The surface in question belongs to a DUF6593 domain-containing protein from Coprinopsis. A nanobody covers a patch made mostly of loops, with a little strand and helix at its edges. Arginines lie on one side, and a leucine, a valine and neighbouring prolines form a nonpolar stretch that ends in serines.

Target: MADSSNSNLRYLILTPDNPCNTTITDQETGEKVYTVKTEHPDHSYTKVTRVSDGELIASWQWREIRSDLLTLGKAPPVSSSGWLRKSKIPFVHSVYFDDDQKREYTWKGNAPGETLELYTKGKKNPIAQFKKQFRYTDRKQTPPQEVNIPAKLTLDPRAFEIQDLVVISFLLLEKERRIRDASASLMADSLAVPDFNGDYGSGRQPRK

Starting nanobody: EVQLVESGGGLVQAGGSLRLSCVASGIIVEDDVMAWYRQPPGNERDWVATIVDDQTFYADSVKGRFTVSRDNAKNTLYLQMNSLEPEDTATYYCWDSPNNIWGQGTLVTVSS

Residues are numbered sequentially along each chain, without an antibody numbering scheme. All structures and binding effects here are computed, and only experiments could confirm them.

At the start, the nanobody's D31 (CDR1) and D53 (CDR2) form salt bridges to the target's arginines, D31 with R66 and D53 with R63 and R66. Its V33, W47, T50, V52, F57 and W95 cover the nonpolar stretch of L69, P76, P77 and V78, while its Q55 hydrogen-bonds to the target's Q61. From CDR3, S97 and P98 meet the target's S79. Every mutation below is in the nanobody, and each mutant is compared with the working design, the best one so far.

What is the predicted impact of D31E+P98Y on binding strength?

Result: It decreases sharply. Originally, D31 pairs with the target's R66 and makes backbone hydrogen bonds involving R63 and R66, while P98 rests against S79. The mutant lengthens the acid and replaces a compact proline with a large aromatic ring. It cannot be placed reliably on the target, and either change could be responsible.

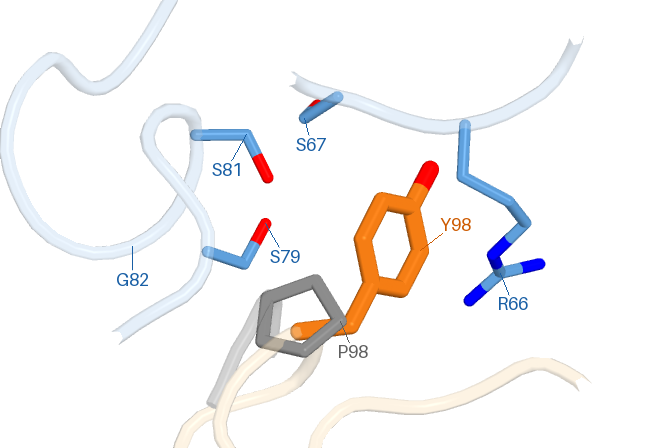
P98Y near the target's R66, S67, S79 and S81, with the old side chain gray, the new one orange and target residues blue. Dashes in these pictures mark polar contacts in a single prediction; some don't hold up in repeat predictions, and the text doesn't count them.

In which direction does P98D push predicted binding?

Result: Upward. Aspartate keeps the proline's contact with the target's S79 and adds a hydrogen bond to it. A short polar side chain seems well suited to this serine-rich edge, where proline has no such bond to offer. P98D joins the working design.

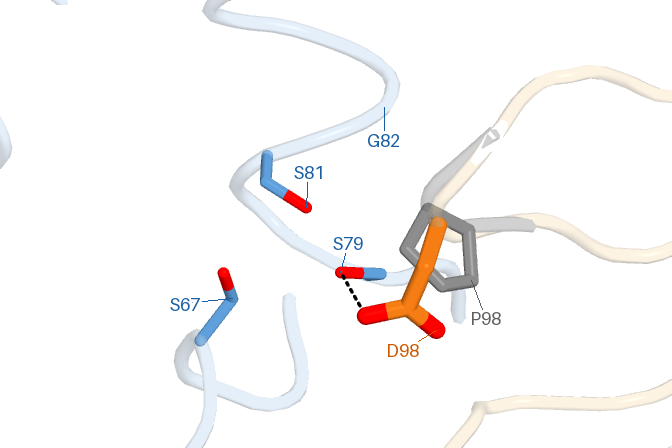
P98D beside the target's S67, S79, S81 and G82.

Does modelled binding drop with T50Q?

Result: Yes, it drops steeply. T50, in CDR2, lies against the target's P77. Glutamine is longer and more polar, plausibly a poor fit beside a proline ring, and the mutant has no dependable binding position.

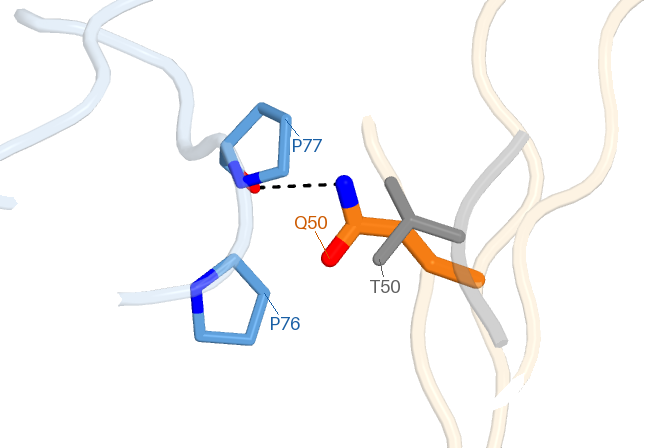
T50Q with the target's P76 and P77.

If we make S97D, do we lose predicted affinity?

Result: Yes, a great deal. S97 hydrogen-bonds to the backbone of the target's S79, and with aspartate the modelled complex becomes uncertain. Unlike a hydroxyl, a carboxylate cannot donate a hydrogen bond, and it also puts a negative charge next to the nanobody's D98. Either could explain why an acid helps at one position and hurts at its neighbour.

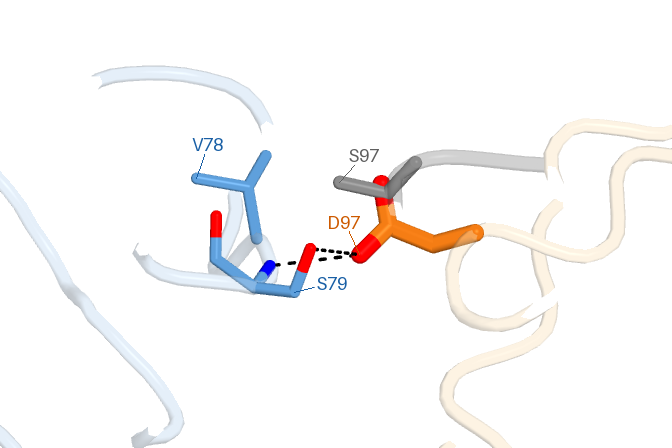
S97D with the target's V78 and S79.

Would V33Y be expected to make a stronger or weaker binder?

Result: Much weaker. V33, in CDR1, sits centrally, touching the target's L69, V78 and S79. Tyrosine probably needs more room than this spot allows, although the mutant's placement is too uncertain to show a particular clash.

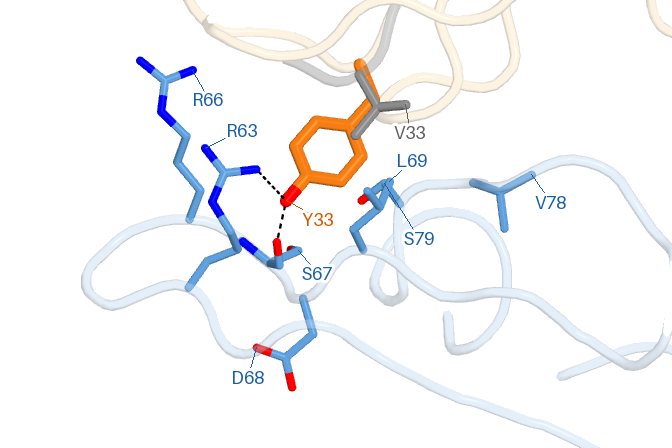
V33Y among the target's R63, L69, V78 and S79.

Is V52T+D98Y favourable or unfavourable for computed binding?

Result: Strongly unfavourable. V52, in CDR2, touches the target's R63 and L69, and threonine swaps one of its methyl groups for a hydroxyl. Tyrosine meanwhile removes the carboxylate that bonds to the target's S79. No trustworthy complex emerges. Both mutants carrying Y98 fare badly, but each has another mutation, so the tyrosine is only a suspect.

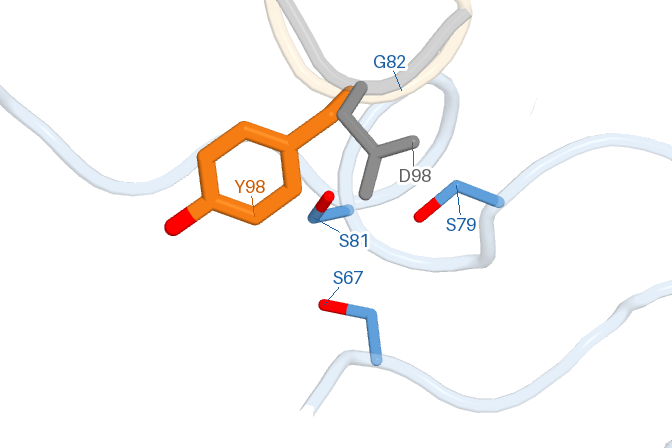
D98Y near the target's S67, S79, S81 and G82.

What does T50Y do to predicted binding strength?

Result: It decreases greatly. Aromatic rings often stack well on proline, yet replacing the threonine beside the target's P77 leaves the nanobody without a settled position. With glutamine also doing poorly here, limited space is the simplest inference.

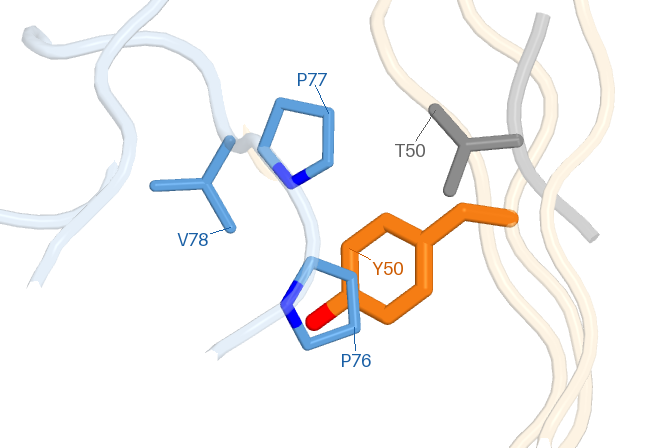
T50Y next to the target's P76, P77 and V78.

Which way does D53P+S97F move modelled binding?

Result: Far downward. Proline removes the charge that pairs with the target's R63 and constrains the CDR2 backbone. Phenylalanine replaces the small serine that bonds to the backbone of the target's S79. The mutant has no reliable fit, and the two effects cannot be separated.

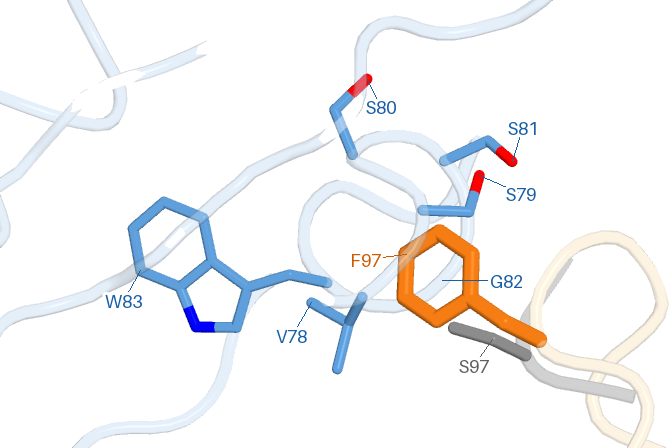
S97F, overlaid on the working design's pose, near the target's V78, S79, S81 and W83.

Judging by the prediction, does binding drop with D32H?

Result: No, it climbs. Neither aspartate nor histidine at this CDR1 position keeps a consistent contact with the target. Elsewhere, the framework residue W47 gains a contact with the target's P77. Removing a charge may let the loop settle differently, but the contacts do not really explain the gain. D32H is carried forward.

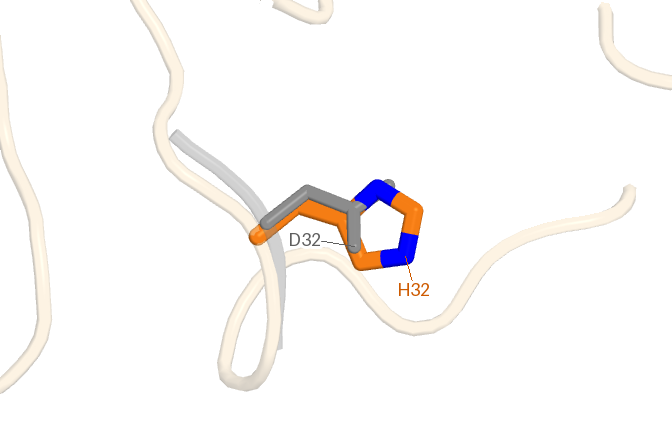
D32H, with no target residue close enough to be drawn.

Does V52A+F57W cost us predicted affinity?

Result: No, we gain it. Alanine only grazes the target's R63 and L69, which valine contacts more fully. Tryptophan, also in CDR2, takes over the phenylalanine's place against L69 and P77, while the nanobody's W47 and T50 lose contact with P77. The smaller residue may make room for the broader ring, though neither mutation is tested alone. Both enter the working design.

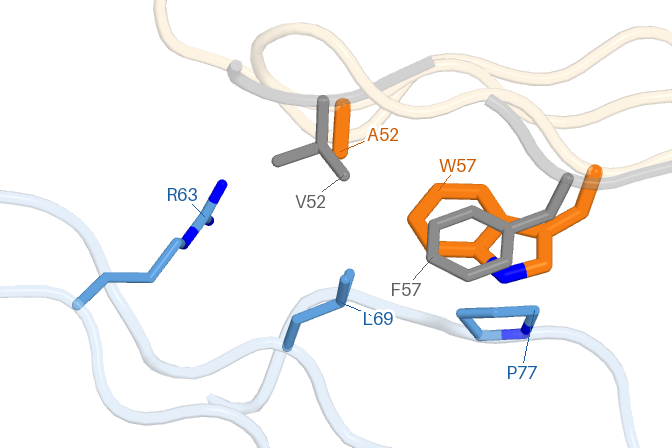
V52A+F57W with the target's R63, L69 and P77.

With D53Y, would the models point to a stronger or weaker binder?

Result: Far weaker. D53 forms salt bridges with the target's R63 and R66, whereas tyrosine makes no lasting contact. A new contact between the nanobody's S97 and the target's V78 does not compensate. This single mutation is good evidence that the charge pairing matters.

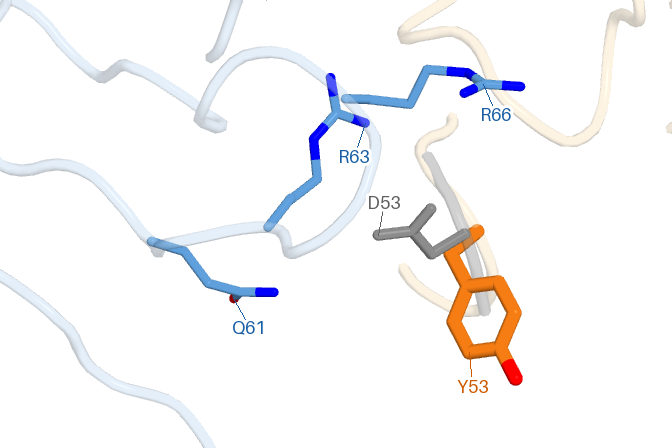
D53Y near the target's Q61, R63 and R66.

Is V33I+D98F predicted to be favourable or unfavourable?

Result: Very unfavourable, despite added contacts. Isoleucine keeps the valine's partners and also reaches the target's R63. Phenylalanine touches the target's S67, S79 and S81 and makes a backbone hydrogen bond with S81. The nanobody's D31 gains a backbone bond with R63, and its S97 meets V78.

Against that, the hydrogen bond from position 98 to S79 disappears, as does the salt bridge from the nanobody's D53 to R66. Those polar links may be worth more than the extra packing, though neither mutation can be singled out.

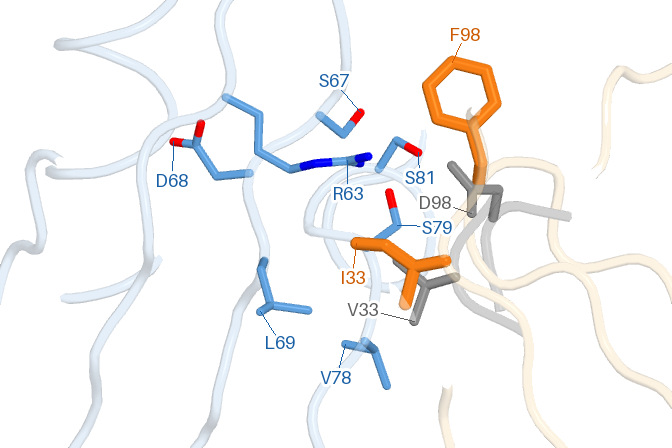
V33I+D98F among the target's R63, S67, L69, V78, S79 and S81.

How does V33A affect computed binding strength?

Result: It decreases markedly. Alanine probably falls short of filling the space that valine occupies against the target's L69, V78 and S79, and the mutant's position becomes doubtful. Since tyrosine also does badly on its own, this spot appears to need a closely matched size.

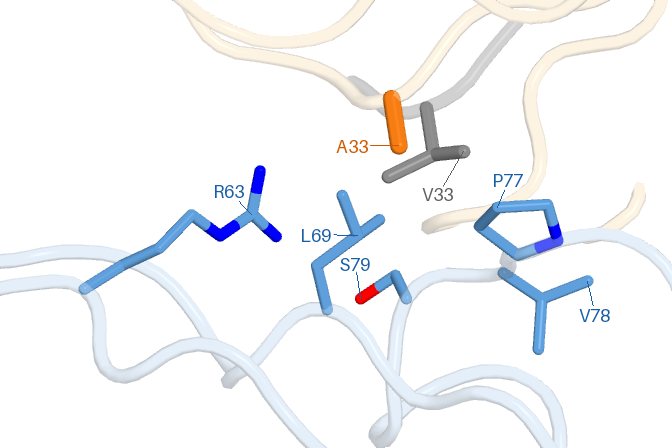
V33A with the target's L69, P77, V78 and S79.

Where does A52F+S97A take predicted binding?

Result: Steeply downward. A52 only brushes the target's R63 and L69, so a ring might seem to have space, but it could crowd the nanobody's W57. Alanine at 97 removes the hydroxyl that presumably bonds to the target's S79 backbone. No convincing arrangement is found, and the blame could lie with either mutation.

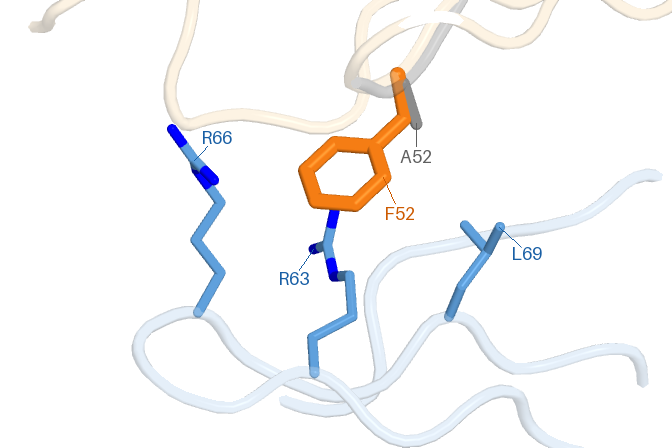
A52F, overlaid on the working design's pose, with the target's R63, R66 and L69.

Does expected binding fall with W57Y+S97T?

Result: Yes, it falls a long way. Tyrosine still lies against the target's L69 and P77. Threonine keeps the hydrogen bond to the S79 backbone and adds contact with V78, and the nanobody's D98 gains a bond to the target's S81. These contacts leave the loss unexplained, so even conservative swaps can look intact and fare poorly.

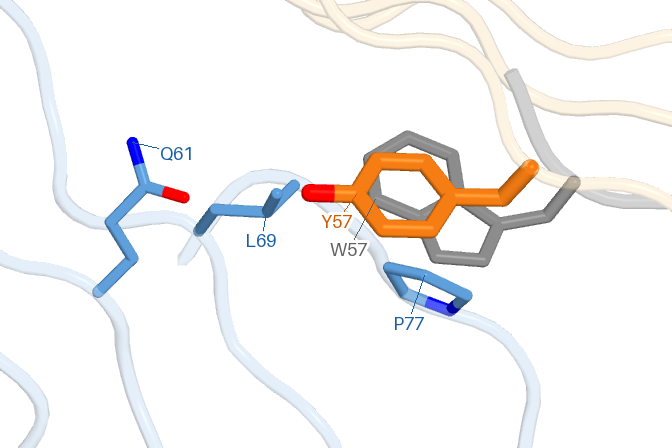
W57Y with the target's Q61, L69 and P77.

If we make D31N, is any predicted affinity lost?

Result: No, it stays about the same. The salt bridge to the target's R66 gives way to a hydrogen bond and close contact with the same arginine. A neutral polar residue of similar size seems sufficient here. With no clear gain, the working design keeps D31.

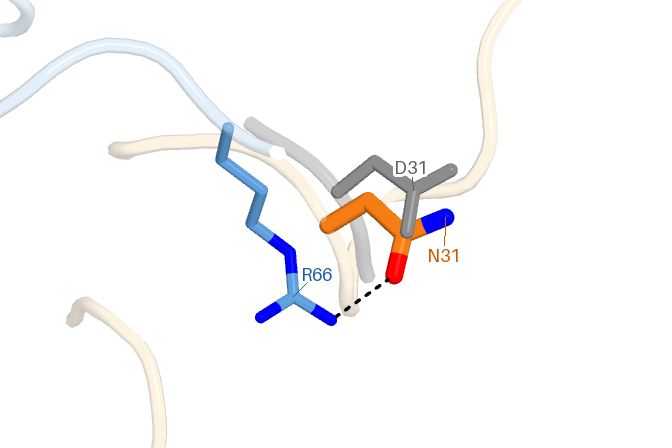
D31N beside the target's R66.

The best design overall carries D32H+V52A+F57W+P98D. It is predicted to bind far better than the starting nanobody, and its interface is modelled with confidence.

Final nanobody: EVQLVESGGGLVQAGGSLRLSCVASGIIVEDHVMAWYRQPPGNERDWVATIADDQTWYADSVKGRFTVSRDNAKNTLYLQMNSLEPEDTATYYCWDSDNNIWGQGTLVTVSS

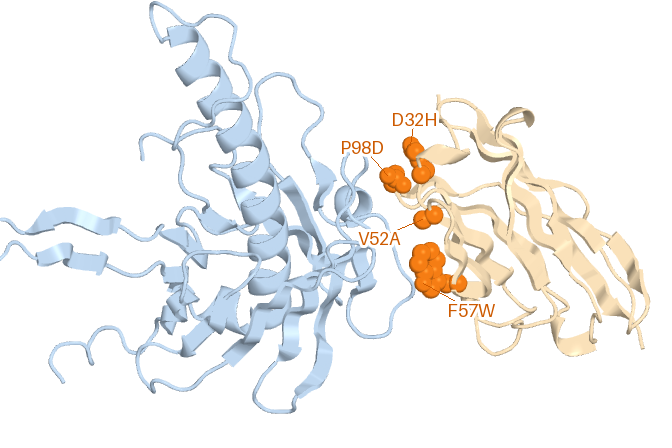
The whole final complex, with the target pale blue, the nanobody pale orange and the side chains that differ from the start as orange spheres.

So what does this target want from a binder? At its arginines, R63 and R66, the predictions favor an acid at nanobody position 53. Position 31 accepts either aspartate or asparagine, and Q55 supplies a hydrogen bond to the target's Q61 nearby.

Over the target's L69, P76, P77 and V78, they favor closely fitted nonpolar side chains: valine at nanobody position 33, and tryptophan at 57 together with alanine at 52. The nanobody's W47 and W95 complete that cover, though neither is varied. At the target's S79, they favor small polar partners, serine at 97 and aspartate at 98. Histidine at 32 is also preferred to aspartate, for reasons that remain unclear.

The predictions argue against enlarging T50, making V33 much larger or smaller, removing the charge at 53, or putting an acid at 97. Aromatic rings at 52, 97 and 98 appear only in much poorer mutants, but always alongside another mutation, so that warning is less certain.